# Nanobody variants against a Fusarium Ecp2 domain protein

The target is an Ecp2 effector protein domain-containing protein from Fusarium.

Target sequence: MKFTTIFAAAALTLTVSAKSPLPPSRPLLEGTVNSDRDCKRAITKWTIDENAHDRCVIFDEELEGVEDYAVKSLKVDALNNDKCGLWVYSDHGCHMAAHRVEPKTCVVADRWGWRSYAIFCL

Starting nanobody, numbered sequentially along the chain: QVQLVESGGGLVQAGGSLRLSCAASGFTDTILLMAWFRRAPGKEREFVAAITLSGGTTFYTDSVKGRFTISRDHAKNTVSLQMNSLRPEDTAVYYCATETLLGPGYYWGQGTRVTVSA

Nothing here is measured in the lab: structures are predicted, and each effect is judged from a model's rating of the interface.

## 1. Positions 54, 59 and 99

With glycine in place of Ser54, tryptophan in place of Phe59 and tyrosine in place of Glu99, the nanobody is a better predicted binder and becomes the template for further substitutions. In CDR3, Glu99 lies against target Trp87 and hydrogen-bonds to Tyr89, while Tyr99 reaches Trp87, Ala98 and Phe120, a nonpolar patch that plausibly suits a ring better than a charge. In CDR2, Trp59 still meets target Phe120, but Gly54 loses a hydrogen bond to the Cys121 backbone. No single substitution can be credited.

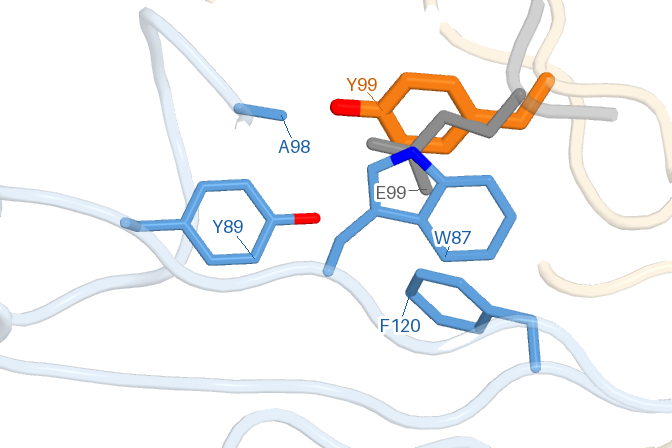
Tyrosine (orange) in place of Glu99 (gray), with target Trp87, Tyr89, Ala98 and Phe120 in blue. These views use one predicted model apiece and draw its polar contacts as dashes; only those that persist from model to model count as bonds in the text.

## 2. Positions 31 and 33

Leucine in place of Ile31 and aspartate in place of Leu33 make predicted binding far weaker. The model cannot place this CDR1 variant reliably. In the template, Ile31 only grazes target Leu122, whereas Leu33 rests on Phe120, so a charge against that ring is the likelier problem.

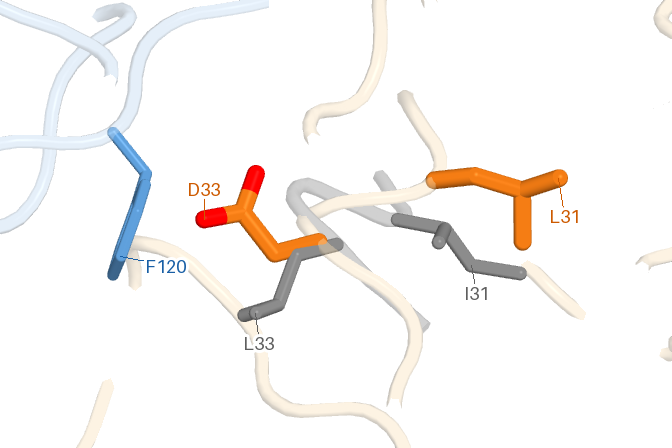
Aspartate in place of Leu33 and leucine in place of Ile31, overlaid on the template's pose beside target Phe120.

## 3. Positions 32 and 54

With isoleucine in place of Leu32 and leucine in place of Gly54, computed binding goes down, and the pose is uncertain. The template's Leu32 nestles among target Trp87, Phe120, Cys121 and Leu122. Isoleucine's different branching may fit poorly there, or Leu54 may crowd target Cys121.

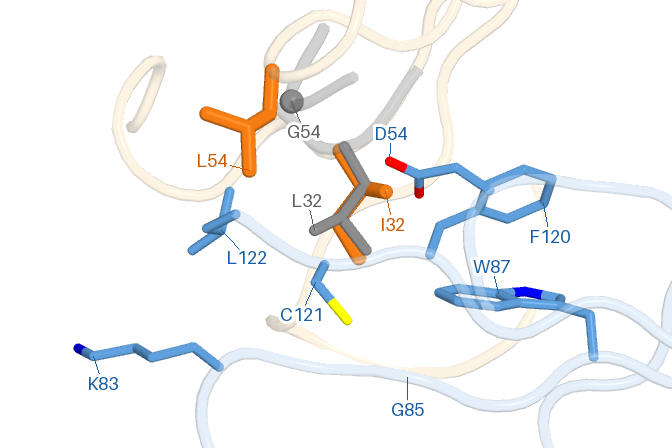
Isoleucine in place of Leu32 and leucine in place of Gly54, with target Asp54, Trp87, Phe120, Cys121 and Leu122.

## 4. Positions 31 and 102

Tryptophan in place of Ile31 and glutamine in place of Leu102 give a far poorer predicted binder. The original residues only brush target Leu122 and Arg100, respectively, and the variant has no dependable pose, so the contacts do not explain the loss.

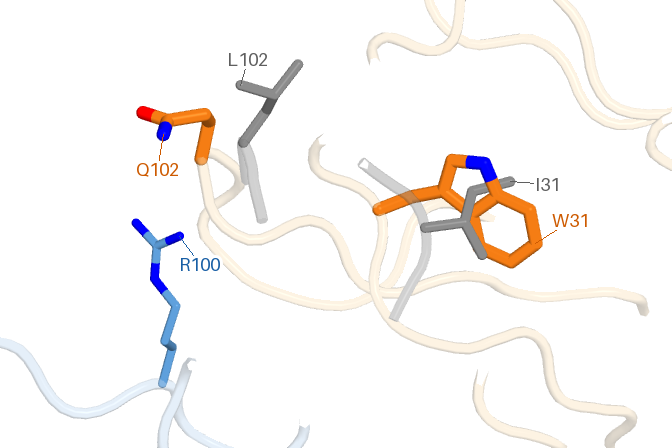
Tryptophan in place of Ile31 and glutamine in place of Leu102, with target Arg100.

## 5. Position 33

With isoleucine in place of Leu33, predicted affinity is lower, and the model settles on no clear complex. The two side chains match in size and are both nonpolar, which suggests that leucine's shape matters against target Phe120.

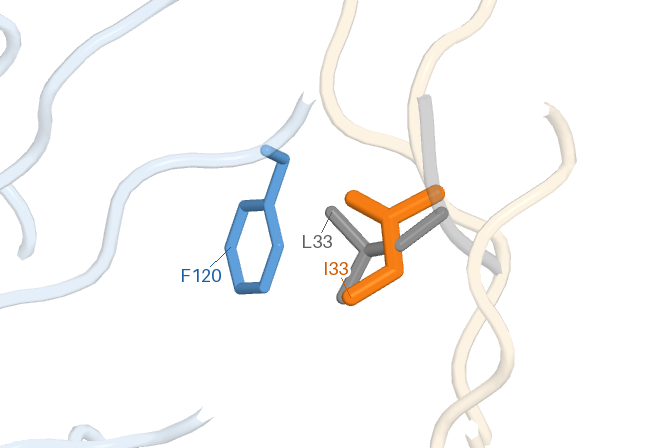
Isoleucine in place of Leu33, with target Phe120.

## 6. Position 54

Serine in place of Gly54 makes predicted binding stronger, and this variant becomes the template. Glycine hardly reaches target Cys121, while the restored serine hydrogen-bonds to that residue's backbone and to target Asp54, probably securing CDR2. The gain in variant 1 therefore likely comes from position 59, 99 or both.

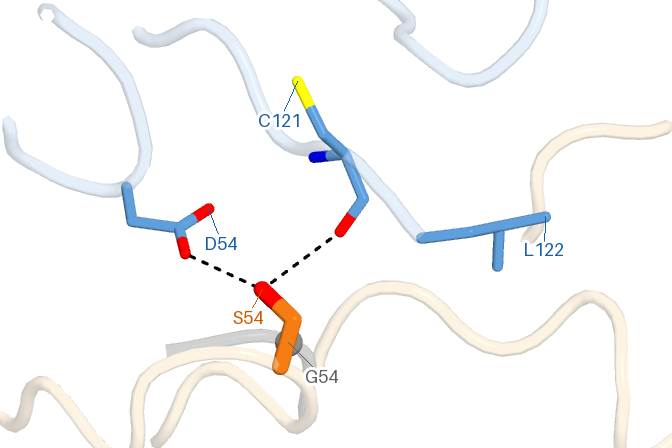
Serine in place of Gly54, with target Asp54, Cys121 and Leu122.

## 7. Positions 29 and 59

With phenylalanine in place of both Asp29 and Trp59, computed binding goes down sharply, leaving no trustworthy pose. The template's Trp59 leans on target Phe120 and hydrogen-bonds to the Cys94 backbone, which a phenylalanine side chain cannot do. However, the starting design docks with Phe59, so losing Asp29 may also matter, despite its faint contact with target Leu122.

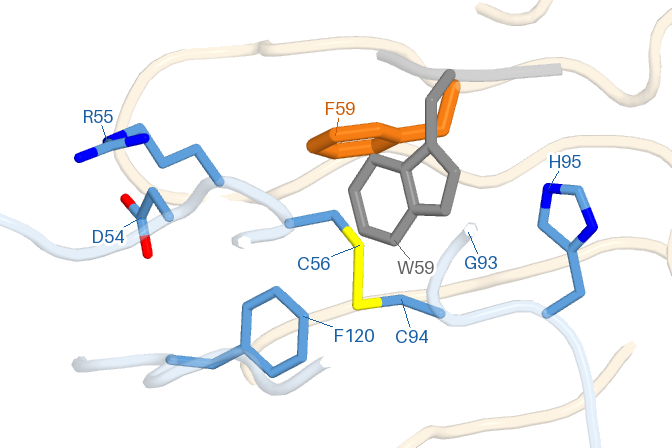
Phenylalanine in place of Trp59, overlaid on the template's pose near target Gly93, Cys94, His95 and Phe120.

## 8. Position 101

Glutamine in place of Leu101 leaves predicted affinity far lower and the docking uncertain. In CDR3, Leu101 sits against target Lys83, Cys84 and Leu122 while its backbone bonds to target Arg100. A polar amide probably cannot replace this hydrophobic anchor.

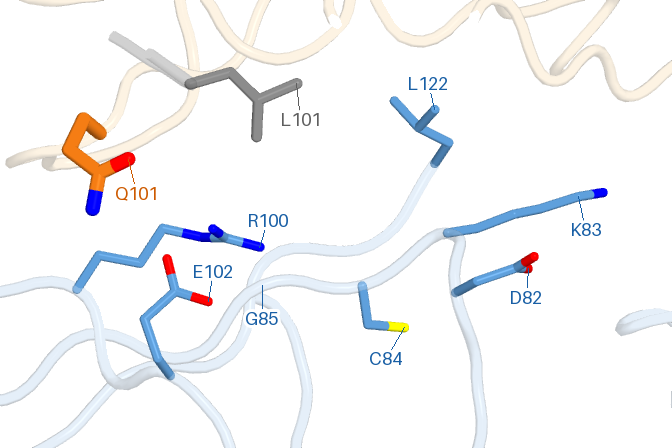
Glutamine in place of Leu101, with target Lys83, Cys84, Arg100 and Leu122.

## 9. Positions 55 and 99

Arginine in place of Gly55 and leucine in place of Tyr99 yield a better predicted binder, which becomes the template. Where glycine only skims target Asp54, Arg55 lies along target His53 and Asp54 and hydrogen-bonds to both. Leu99 keeps the contacts with target Trp87, Ala98 and Phe120 but drops the bond that Tyr99 makes to Tyr89 in the preceding template. Binder Thr52 gains a hydrogen bond, while Ser54 and Thr100 each lose one. Either the new polar contacts or leucine's fit could explain the gain.

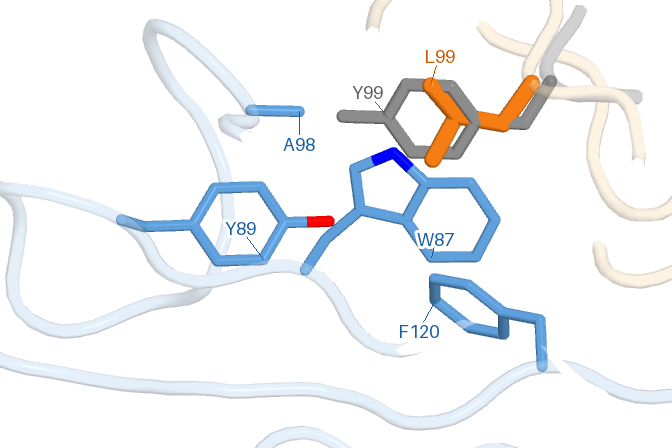
Leucine in place of Tyr99, with target Trp87, Tyr89, Ala98 and Phe120.

## 10. Positions 52, 59 and 99

With tyrosine in place of both Thr52 and Trp59, and phenylalanine in place of Leu99, predicted binding is far weaker. No reliable complex emerges. All three original residues touch target Phe120, so the new rings may disrupt their shared packing, especially where small Thr52 also bonds to target Asp54.

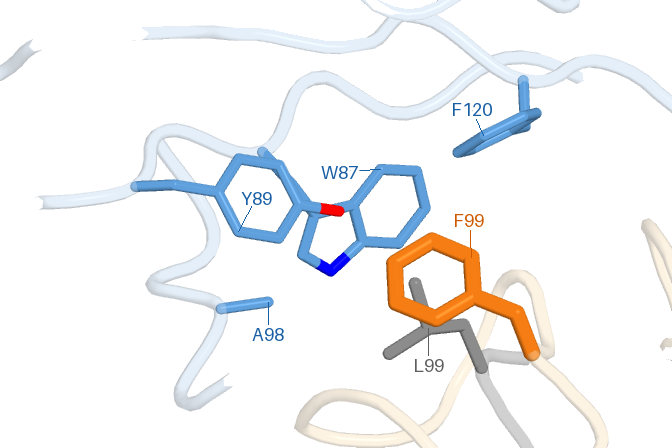
Phenylalanine in place of Leu99, with target Trp87, Tyr89, Ala98 and Phe120.

## 11. Position 106

Phenylalanine in place of Tyr106 gives a poorer predicted binder. Both rings make only glancing contact around target Ala98. Elsewhere, framework Phe37 leaves target Met96, and binder Pro104 loses its backbone bond to Trp87, so the hydroxyl may help indirectly by positioning CDR3.

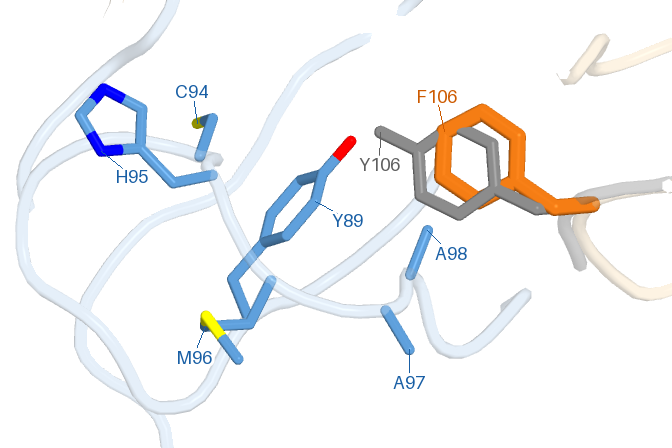
Phenylalanine in place of Tyr106, with target His95, Met96, Ala97 and Ala98.

## 12. Positions 55, 57 and 99

With glycine in place of Arg55, serine in place of Thr57 and histidine in place of Leu99, computed binding goes down steeply. Gly55 gives up the bonds to target His53 and Asp54, and Ser57 makes no lasting contact. His99 hydrogen-bonds to target Trp87 and Tyr89 but leaves Ala98. The binder's Phe37 and Pro104 contacts also disappear, although Ser54 regains its bond to target Cys121. The added bonds may not repay the cost of burying a polar ring.

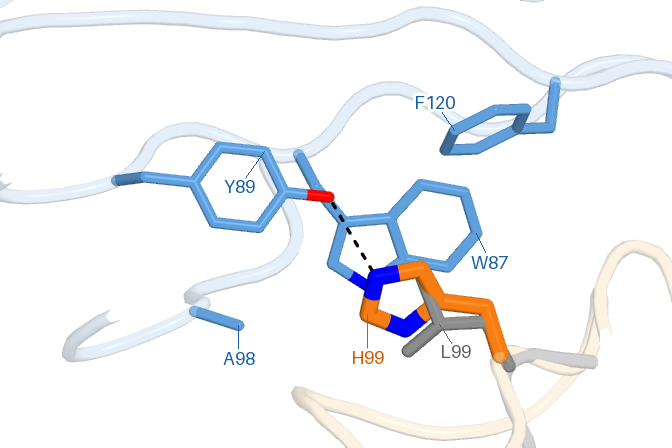
Histidine in place of Leu99, with target Trp87, Tyr89, Ala98 and Phe120.

## 13. Position 53

With arginine in place of Leu53, predicted affinity is higher, and the variant becomes the template. Leu53 has no consistent partner, whereas Arg53 lies against target Leu122, presumably through its long aliphatic stem. This seems to outweigh the loss of binder Ser54's bond to target Asp54.

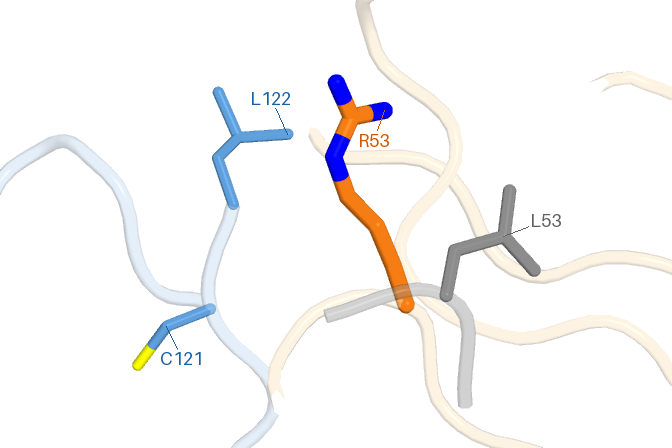
Arginine in place of Leu53, with target Cys121 and Leu122.

## 14. Positions 55 and 57

Glycine in place of Arg55 and serine in place of Thr57 leave predicted binding about the same, and the template is kept. Ser57 preserves threonine's bond to the target Asp54 backbone. Arg55's contacts vanish, along with Thr52's hydrogen bond and Tyr106's packing, but binder Trp59 may compensate through new contacts with target Gly93 and Cys94. Although the template now differs, this points to position 99 as the main influence in variants 9 and 12.

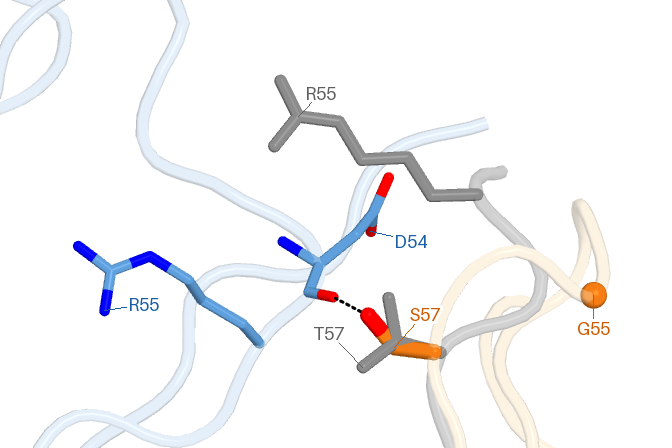
Glycine in place of Arg55 and serine in place of Thr57, with the template overlaid on the variant's pose beside target Asp54 and Arg55.

## 15. Positions 52, 100 and 104

With serine in place of both Thr52 and Thr100, and glutamate in place of Pro104, predicted binding is weaker. Ser52 and Glu104 retain their predecessors' contacts. Ser100 loses the backbone bond to target Arg100, and Trp59 its bond to target Cys94. Removing proline and branched side chains may loosen the loops, though the effects cannot be separated.

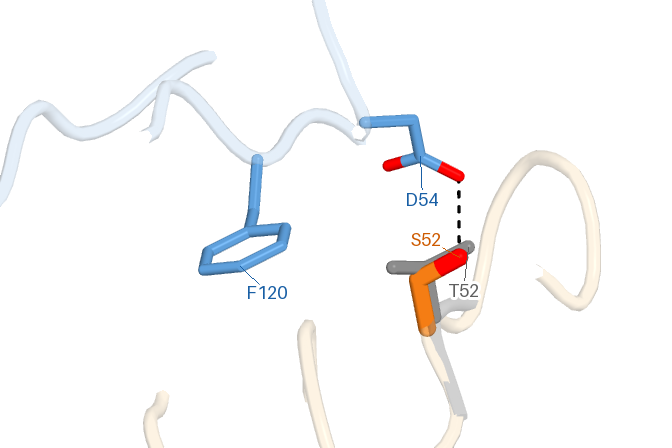
Serine in place of Thr52, with target Asp54 and Phe120.

## 16. Positions 59 and 101

Glutamine in place of Trp59 and tryptophan in place of Leu101 produce a far poorer predicted binder. Gln59 bonds to target His95 but abandons Cys94 and Phe120. Trp101 rests on target Arg100 instead of Leu122, and binder Gly103 loses its bond to that arginine. Lost hydrophobic packing at either site could be responsible, despite new contacts from binder Phe37 and Thr57.

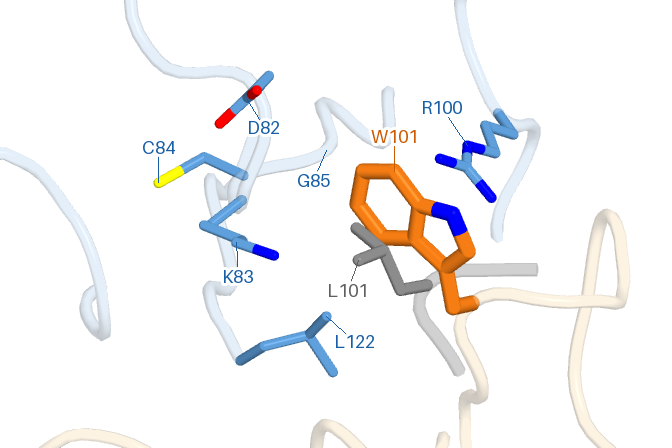
Tryptophan in place of Leu101, with target Lys83, Cys84, Arg100 and Leu122.

## Final design

Variant 13 ranks highest and is a far better predicted binder than the start, from which it differs by Arg53, Arg55, Trp59 and Leu99. Its interface is modelled with confidence.

Final sequence: QVQLVESGGGLVQAGGSLRLSCAASGFTDTILLMAWFRRAPGKEREFVAAITRSRGTTWYTDSVKGRFTISRDHAKNTVSLQMNSLRPEDTAVYYCATLTLLGPGYYWGQGTRVTVSA

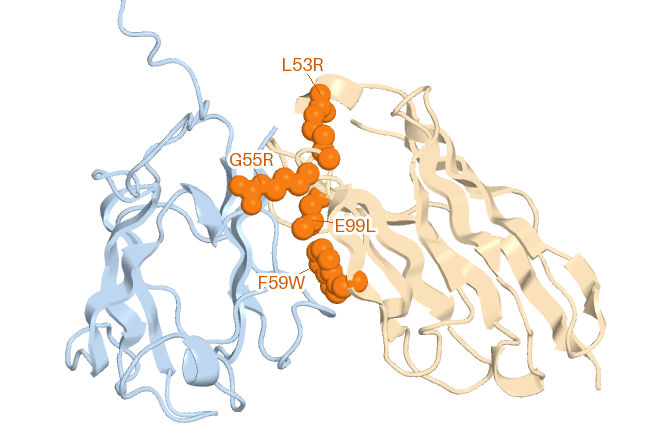
The final complex, with the target pale blue, the binder pale orange and side chains that differ from the start as orange spheres.

## What this target wants from a binder

The predictions favor closely fitted nonpolar side chains over target Trp87, Phe120 and Leu122: leucines at binder positions 32, 33, 99 and 101, and tryptophan at 59. Single substitutions support Leu33 and Leu101, while the others are inferred from combined changes.

Around this core, they favor serine over glycine at binder position 54, arginine over leucine at 53, and tyrosine over phenylalanine at 106. Small, polar Thr52 suits target Asp54, and the CDR3 backbone bonds to target Trp87 and Arg100. Binder Arg55 appears dispensable despite its hydrogen bonds.

The predictions argue against polar or charged residues at binder positions 33, 59, 99 and 101, and against assuming that isoleucine can replace leucine. Bulky rings at 29, 31, 52 or 101 also merit caution, since each appears only in a combined variant with far weaker predicted binding.